The target is a bacterial YgjP-like metallopeptidase domain-containing protein.

Target sequence: MTVKKKITLKNERIEYTVRKHRRAKRLKLAISCDGNCVVTLPWYMGMGSAEQFVQQNAVWVLEKLKAMKKIGRQSIFSRHNQAEYIKLKEYARGMVHRRLEKYAEIYGFKYNLVAIRNQKTRWGSCSSKGNLNFNYKIIFLPQRHADYIIVHELCHLKEFNHGKKFWNLVAQTFPDYEKIIAELKVL

Starting minibinder sequence: MDDDDFDEEDIKRLEMAQYIFALLILAVQEDNPEKKEYYLKELRKAFKKYGDEEIKLAKDFLRRWVKIFPGGKDAEAMEKIFEKLEKEVRR

In silico complex, binder last:
Amino acid sequence: MTVKKKITLKNERIEYTVRKHRRAKRLKLAISCDGNCVVTLPWYMGMGSAEQFVQQNAVWVLEKLKAMKKIGRQSIFSRHNQAEYIKLKEYARGMVHRRLEKYAEIYGFKYNLVAIRNQKTRWGSCSSKGNLNFNYKIIFLPQRHADYIIVHELCHLKEFNHGKKFWNLVAQTFPDYEKIIAELKVL
Amino acid sequence: MDDDDFDEEDIKRLEMAQYIFALLILAVQEDNPEKKEYYLKELRKAFKKYGDEEIKLAKDFLRRWVKIFPGGKDAEAMEKIFEKLEKEVRR
Repeated sequence: MTVKKKITLKNERIEYTVRKHRRAKRLKLAISCDGNCVVTLPWYMGMGSAEQFVQQNAVWVLEKLKAMKKIGRQSIFSRHNQAEYIKLKEYARGMVHRRLEKYAEIYGFKYNLVAIRNQKTRWGSCSSKGNLNFNYKIIFLPQRHADYIIVHELCHLKEFNHGKKFWNLVAQTFPDYEKIIAELKVL
Repeated sequence: MDDDDFDEEDIKRLEMAQYIFALLILAVQEDNPEKKEYYLKELRKAFKKYGDEEIKLAKDFLRRWVKIFPGGKDAEAMEKIFEKLEKEVRR
């Protein structure tokens, strides 16, 4: 009960999907972040009603498609979302603590407090007291990139500045750290 | 037609999809079997609780993630788990 169709709306050609749903009580038009337009029909309605509905709502469809494509182009890593942070904070804390314990033992370093933050631009930080902070979005990275950030902040316990000694510590675990940094910057 | 619902409902849908995606990553990367099983259980609950649109959006996040970080064992494992759970919740 799913059919793909094409239509021209104000000189823009779009593809939409028509879906019949047993529990639908009215025509419904939904647009996803990847730009898919779906019309849901009650089971008792003819398929032609879907095309009329899309035409009648052309301005809304085109504006929603543009807005959803903009949202879909936004990186997972660039959104600042307090509700997401609240929901994921403790998952991030659990992951970070586990990885930190591993690397702190390998390096022989001791840290003080660990906090999970919701920050726009920074992956992590280390205070002079040995307090480590990490952006909750670290959970969306591959393990290698997350571990790099964790090791980076851990190495600040020994070398506060980003001098040669600091990078030599990081390189003990990630000799390719420059590649990892470059991959993180394009996020 | 809900012209004014775009931001709130769409944001909630994105949050649910990001939650599914976070659980997927955590499950694949976790070495501790008990914690891995916990994440898989929570992921299965989310697949049963959320609608097709949230699951589809989470799959799009996975596709983009794979493009950003190509060629990983984790990507293949995540895709296999996602596909299995999609099949389990089809009604």

Every structure here was predicted, and every binding outcome was inferred from those models rather than measured.

Round 1 tried Leu14Phe, and the modelled interaction stayed about the same. In the binder's first helix, Leu14 had rested against the target's Ile71, while the phenylalanine found no lasting partner. The binder's Leu26 picked up the target's Ile139, but the starting design remained the template.

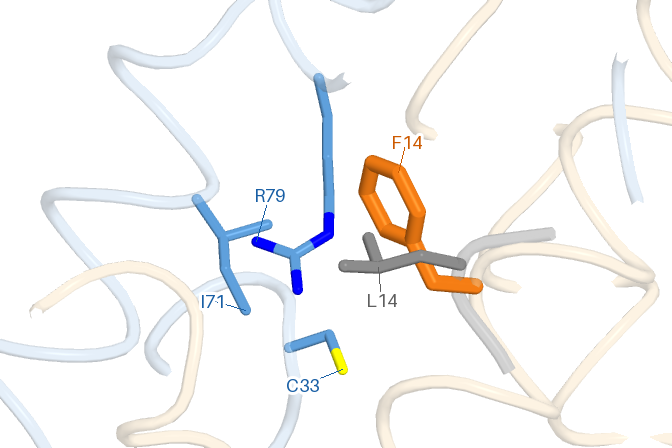
Leu14Phe near the target's Cys33, Ile71 and Arg79, with the old side chain in gray, the new one in orange and target residues in blue. Dashes in these pictures mark polar contacts in a single prediction; some don't hold up in repeat predictions, and the text doesn't count them.

In round 2, Asp10Phe came out ahead in the prediction and became the template. Asp10, also in the first helix, had formed a salt bridge with the target's Lys64 and touched Met68. The phenylalanine lay against Cys33, Met68 and Ile71, a nonpolar patch that plausibly suited a ring better than a carboxylate. Lys64 paired with the binder's Asp7 instead, so the exchange did not leave that charge without a partner.

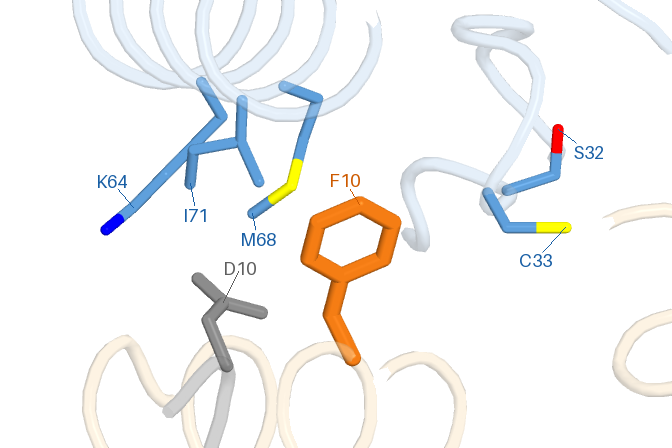
Asp10Phe with the target's Ser32, Cys33, Lys64, Met68 and Ile71.

Round 3 combined Phe10His + Tyr39Phe, which weakened the modelled interaction. The smaller, more polar histidine kept the target's Cys33 and Met68 but lost Ile71. In the binder's second helix, Phe39 still touched the target's Tyr91 but lacked the hydroxyl that had hydrogen-bonded to Arg98. Either loss could have mattered, and the pair was dropped.

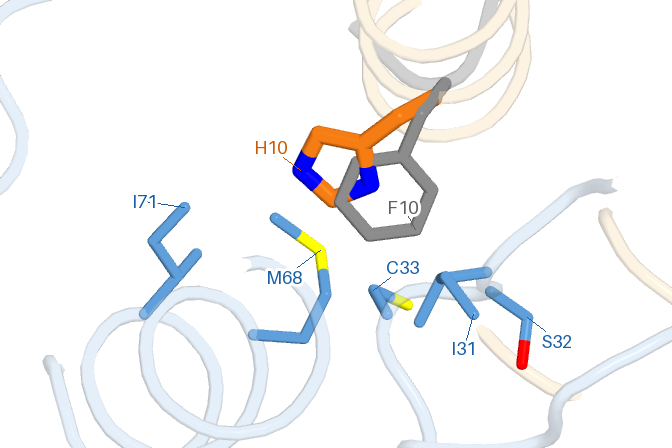
Phe10His with the target's Ile31, Ser32, Cys33, Met68 and Ile71.

With Phe6Ser + Tyr19Leu in round 4, the modelled interaction got stronger, and both replacements entered the template. Phe6, early in the first helix, had touched the target's Ala30, Ile31, Trp60, Lys64 and Met68, whereas serine hydrogen-bonded to the backbone of Ile31. Leu19 kept the tyrosine's packing against the target's Lys87 and Tyr91 without its hydrogen bond to Tyr91.

Elsewhere, the binder's Asp2 reached the target's Lys28, and Asp7 reached Met68. Smaller side chains may have let the helix settle more comfortably, but neither replacement was tested alone, so the credit could not be divided.

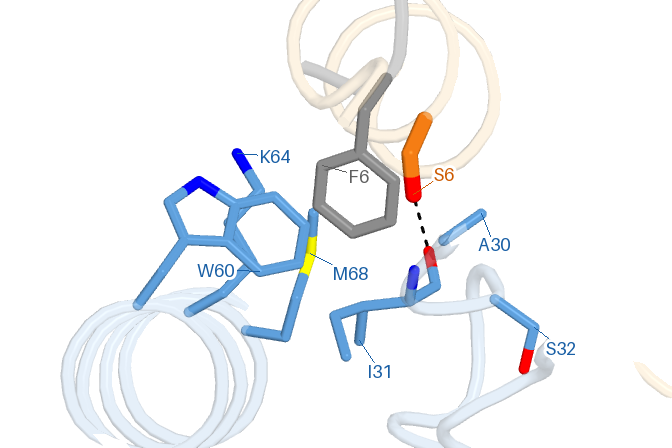
Phe6Ser with the target's Ala30, Ile31, Ser32, Trp60, Lys64 and Met68.

Leu57Glu, in round 5, fell behind the template in the prediction. Leu57 in the third helix had no persistent target contact by this point, and glutamate placed a negative charge near the target's Asp34. Repulsion was a likely cause, though contacts made by the binder's Asp2, Ser6 and Asp7 also disappeared.

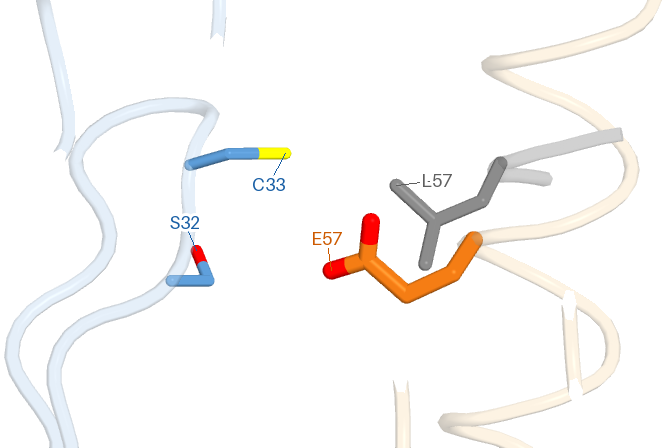
Leu57Glu near the target's Ser32 and Cys33.

Round 6 tested Asp2Gly, with no appreciable change in predicted binding. Asp2, in the binder's N-terminal loop, had made a salt bridge with the target's Lys28, while glycine only grazed Ala30. A charge pair on a presumably mobile tail seemed to be worth little. The template kept Asp2.

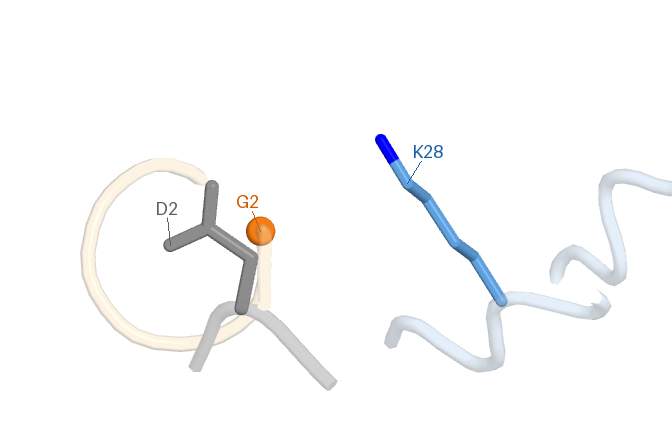
Asp2Gly beside the target's Lys28.

Round 7 tried Tyr39Phe on its own, and the modelled interaction got weaker. The ring again stayed against the target's Tyr91 and lost the hydrogen bond to Arg98. The binder's Arg64 also let go of the target's Arg73. This suggested that the hydroxyl was useful and may have accounted for part of the decline in round 3, so Tyr39 stayed.

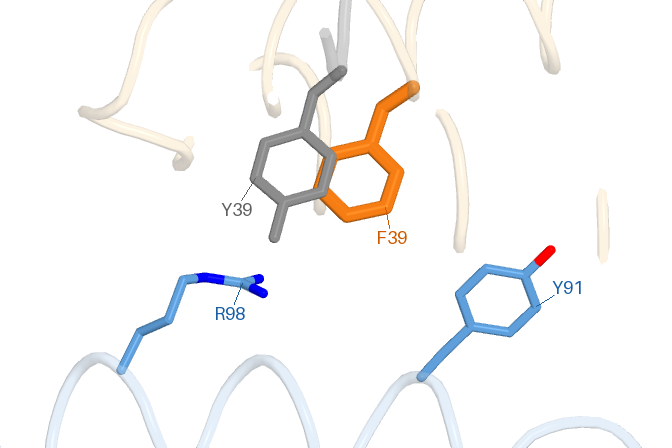
Tyr39Phe with the target's Tyr91 and Arg98.

Lys35Glu followed in round 8 and came out behind in the prediction. Lys35 in the second helix had sat close to the target's Arg98, positive against positive, and glutamate turned that into a salt bridge. The local contacts therefore did not explain the result.

Changes farther away may have outweighed the new pairing. The binder's Lys49 came near the target's like-charged Lys87, Gln18 lost its hydrogen bond to the target's Glu84, and Asp2 and Asp7 lost packing, although Leu19 and Ala22 gained some. Lys35 was retained.

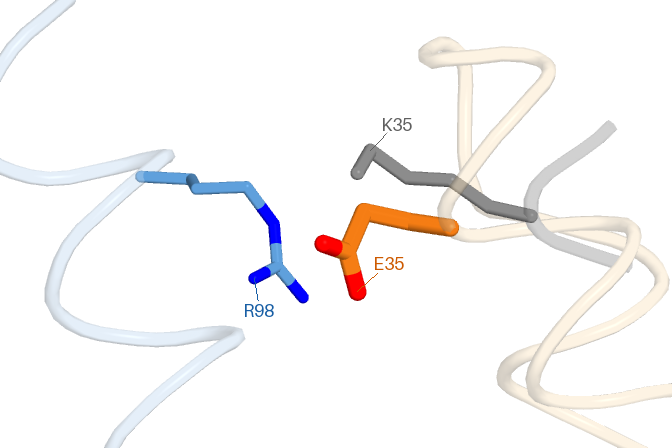
Lys35Glu beside the target's Arg98.

In round 9, Leu26Gly made the modelled interaction far weaker and was discarded. Leu26, late in the first helix, had covered the target's Tyr91 and Met95. With glycine, the complex could not be modelled with confidence, so no new contacts could be read from it. Glycine both removes a hydrophobic side chain and tends to destabilize helices, and either effect could have contributed.

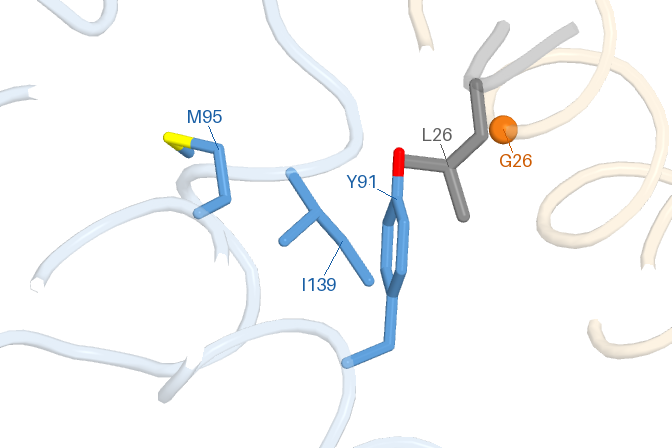
Leu26Gly with the target's Tyr91, Met95 and Ile139.

Round 10 brought Asp3Ser, which was roughly level with the template in the prediction and was not adopted. In the N-terminal loop, serine preserved the aspartate's hydrogen bond and packing with the target's Trp60 but no longer touched Lys64. The binder's Asp2 and Ser6 lost their contacts with Lys28 and Ile31 at little apparent cost.

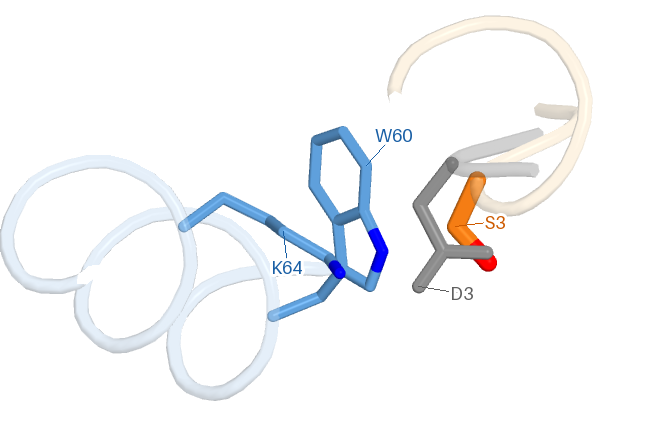
Asp3Ser with the target's Trp60 and Lys64.

Gln18Tyr strengthened the modelled interaction in round 11 and was carried forward. From the middle of the first helix, Gln18 had touched the target's Ile76, Arg79 and Glu84, hydrogen-bonding to the last. Tyrosine gave up that bond but kept those neighbors and extended to Phe140. Burying a ring against Ile76 and Phe140 probably repaid the loss, even though the binder's Phe61 slipped off Ile76 and Asp7 off Met68.

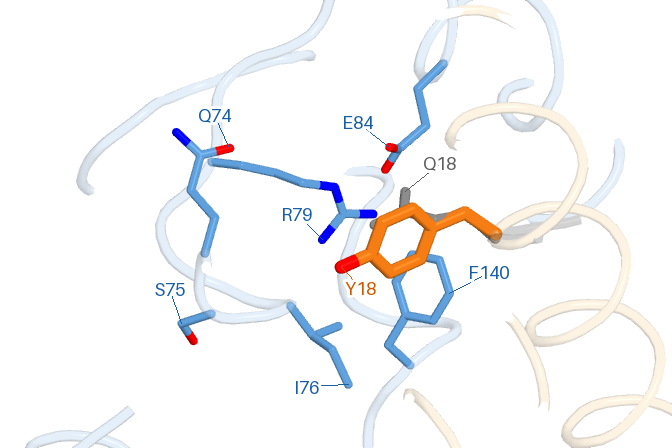
Gln18Tyr with the target's Gln74, Ser75, Ile76, Arg79, Glu84 and Phe140.

Round 12 repeated Leu57Glu on the updated template, and again it came out behind in the prediction. Glutamate replaced a leucine with no regular partner and sat near the target's Asp34. This time no other contacts were lost, which made charge repulsion a more convincing explanation. Leu57 stayed.

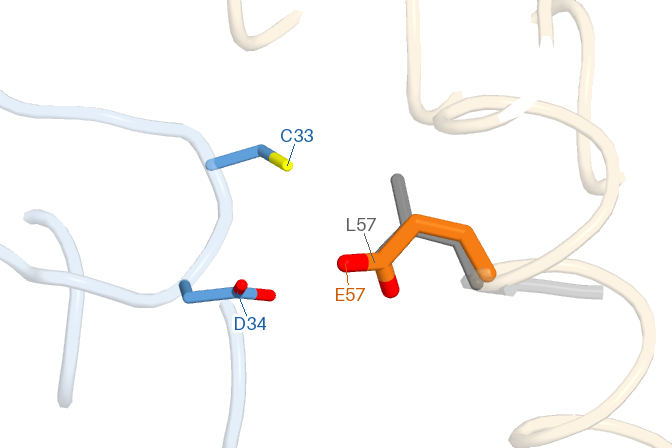
Leu57Glu near the target's Cys33 and Asp34.

The modelled interaction got weaker with Leu26Gln in round 13, so the template kept its leucine. Glutamine held on to the target's Met95, touched Ile139 and hydrogen-bonded to its backbone, but lost Tyr91. Together with the larger decline for glycine, this suggested that the site needed nonpolar bulk, for which a polar side chain was only a partial substitute.

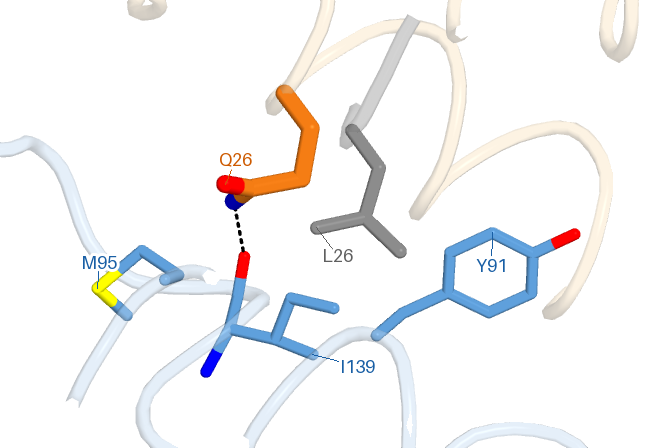
Leu26Gln with the target's Tyr91, Met95 and Ile139.

Round 14 tested Trp65Lys, which finished far behind the template in the prediction and was rejected. Trp65 in the third helix had hydrogen-bonded to the backbone of the target's Phe140 and leaned on Pro142. Lysine merely brushed Gln74, and the binder shifted on the target.

Although the binder's Ile68 and Phe69 found new contacts, Met1 lost the target's Asn57, Phe10 lost Cys33, and Gln29 lost its hydrogen bond to the Leu141 backbone. The indole, offering a rigid flat face and a hydrogen bond donor together, had probably helped fix the binder's orientation.

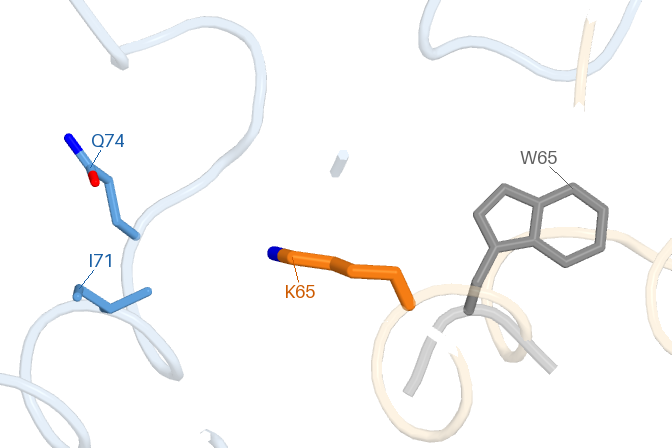
Trp65Lys near the target's Ile71 and Gln74, with the old binder superimposed on the new pose.

In round 15, Asp3Glu left predicted binding essentially unchanged and was not kept. Asp3 now only skimmed the target's Trp60 and Lys64, and glutamate only Trp60, consistent with a tail that contributed little.

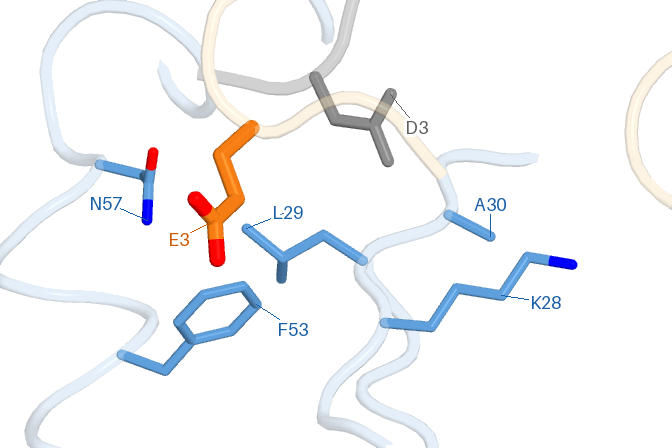
Asp3Glu with the target's Lys28, Leu29, Ala30, Phe53 and Asn57.

The best design was the template from round 11, carrying Phe6Ser + Asp10Phe + Gln18Tyr + Tyr19Leu. It came out far ahead of the starting design in the prediction, with a confidently modelled interface.

Final sequence: MDDDDSDEEFIKRLEMAYLIFALLILAVQEDNPEKKEYYLKELRKAFKKYGDEEIKLAKDFLRRWVKIFPGGKDAEAMEKIFEKLEKEVRR

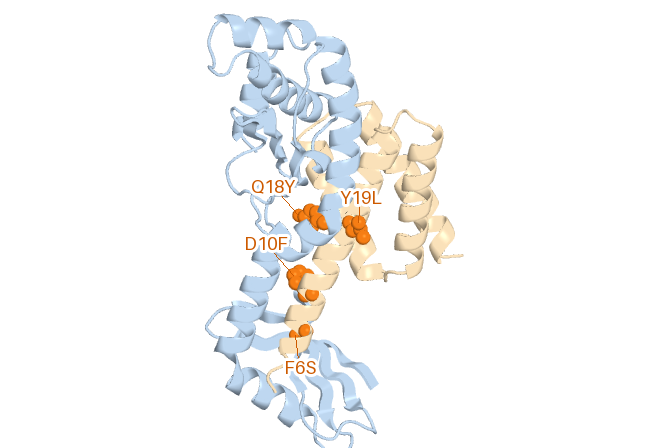
The final complex, with the target in pale blue, the binder in pale orange and side chains that differ from the start as orange spheres.

Overall, the predictions favored well-placed hydrophobic and aromatic side chains on the binder: phenylalanine at 10 against the target's Cys33, Met68 and Ile71, tyrosine at 18 against Ile76 and Phe140, and leucine at 26 against Tyr91 and Met95. They also favored tryptophan at 65 beside the target's Phe140 and Pro142, and tyrosine over phenylalanine at 39, near Tyr91 and Arg98. Serine at 6 and leucine at 19 were supported only as a pair, while positions 2, 3 and 14 tolerated the replacements tried.

The models argued against glycine or glutamine at 26, lysine at 65, and an acidic residue at 57 near the target's Asp34. Glutamate at 35 was disfavored too, despite its salt bridge, so a new polar contact was not enough to improve predicted binding.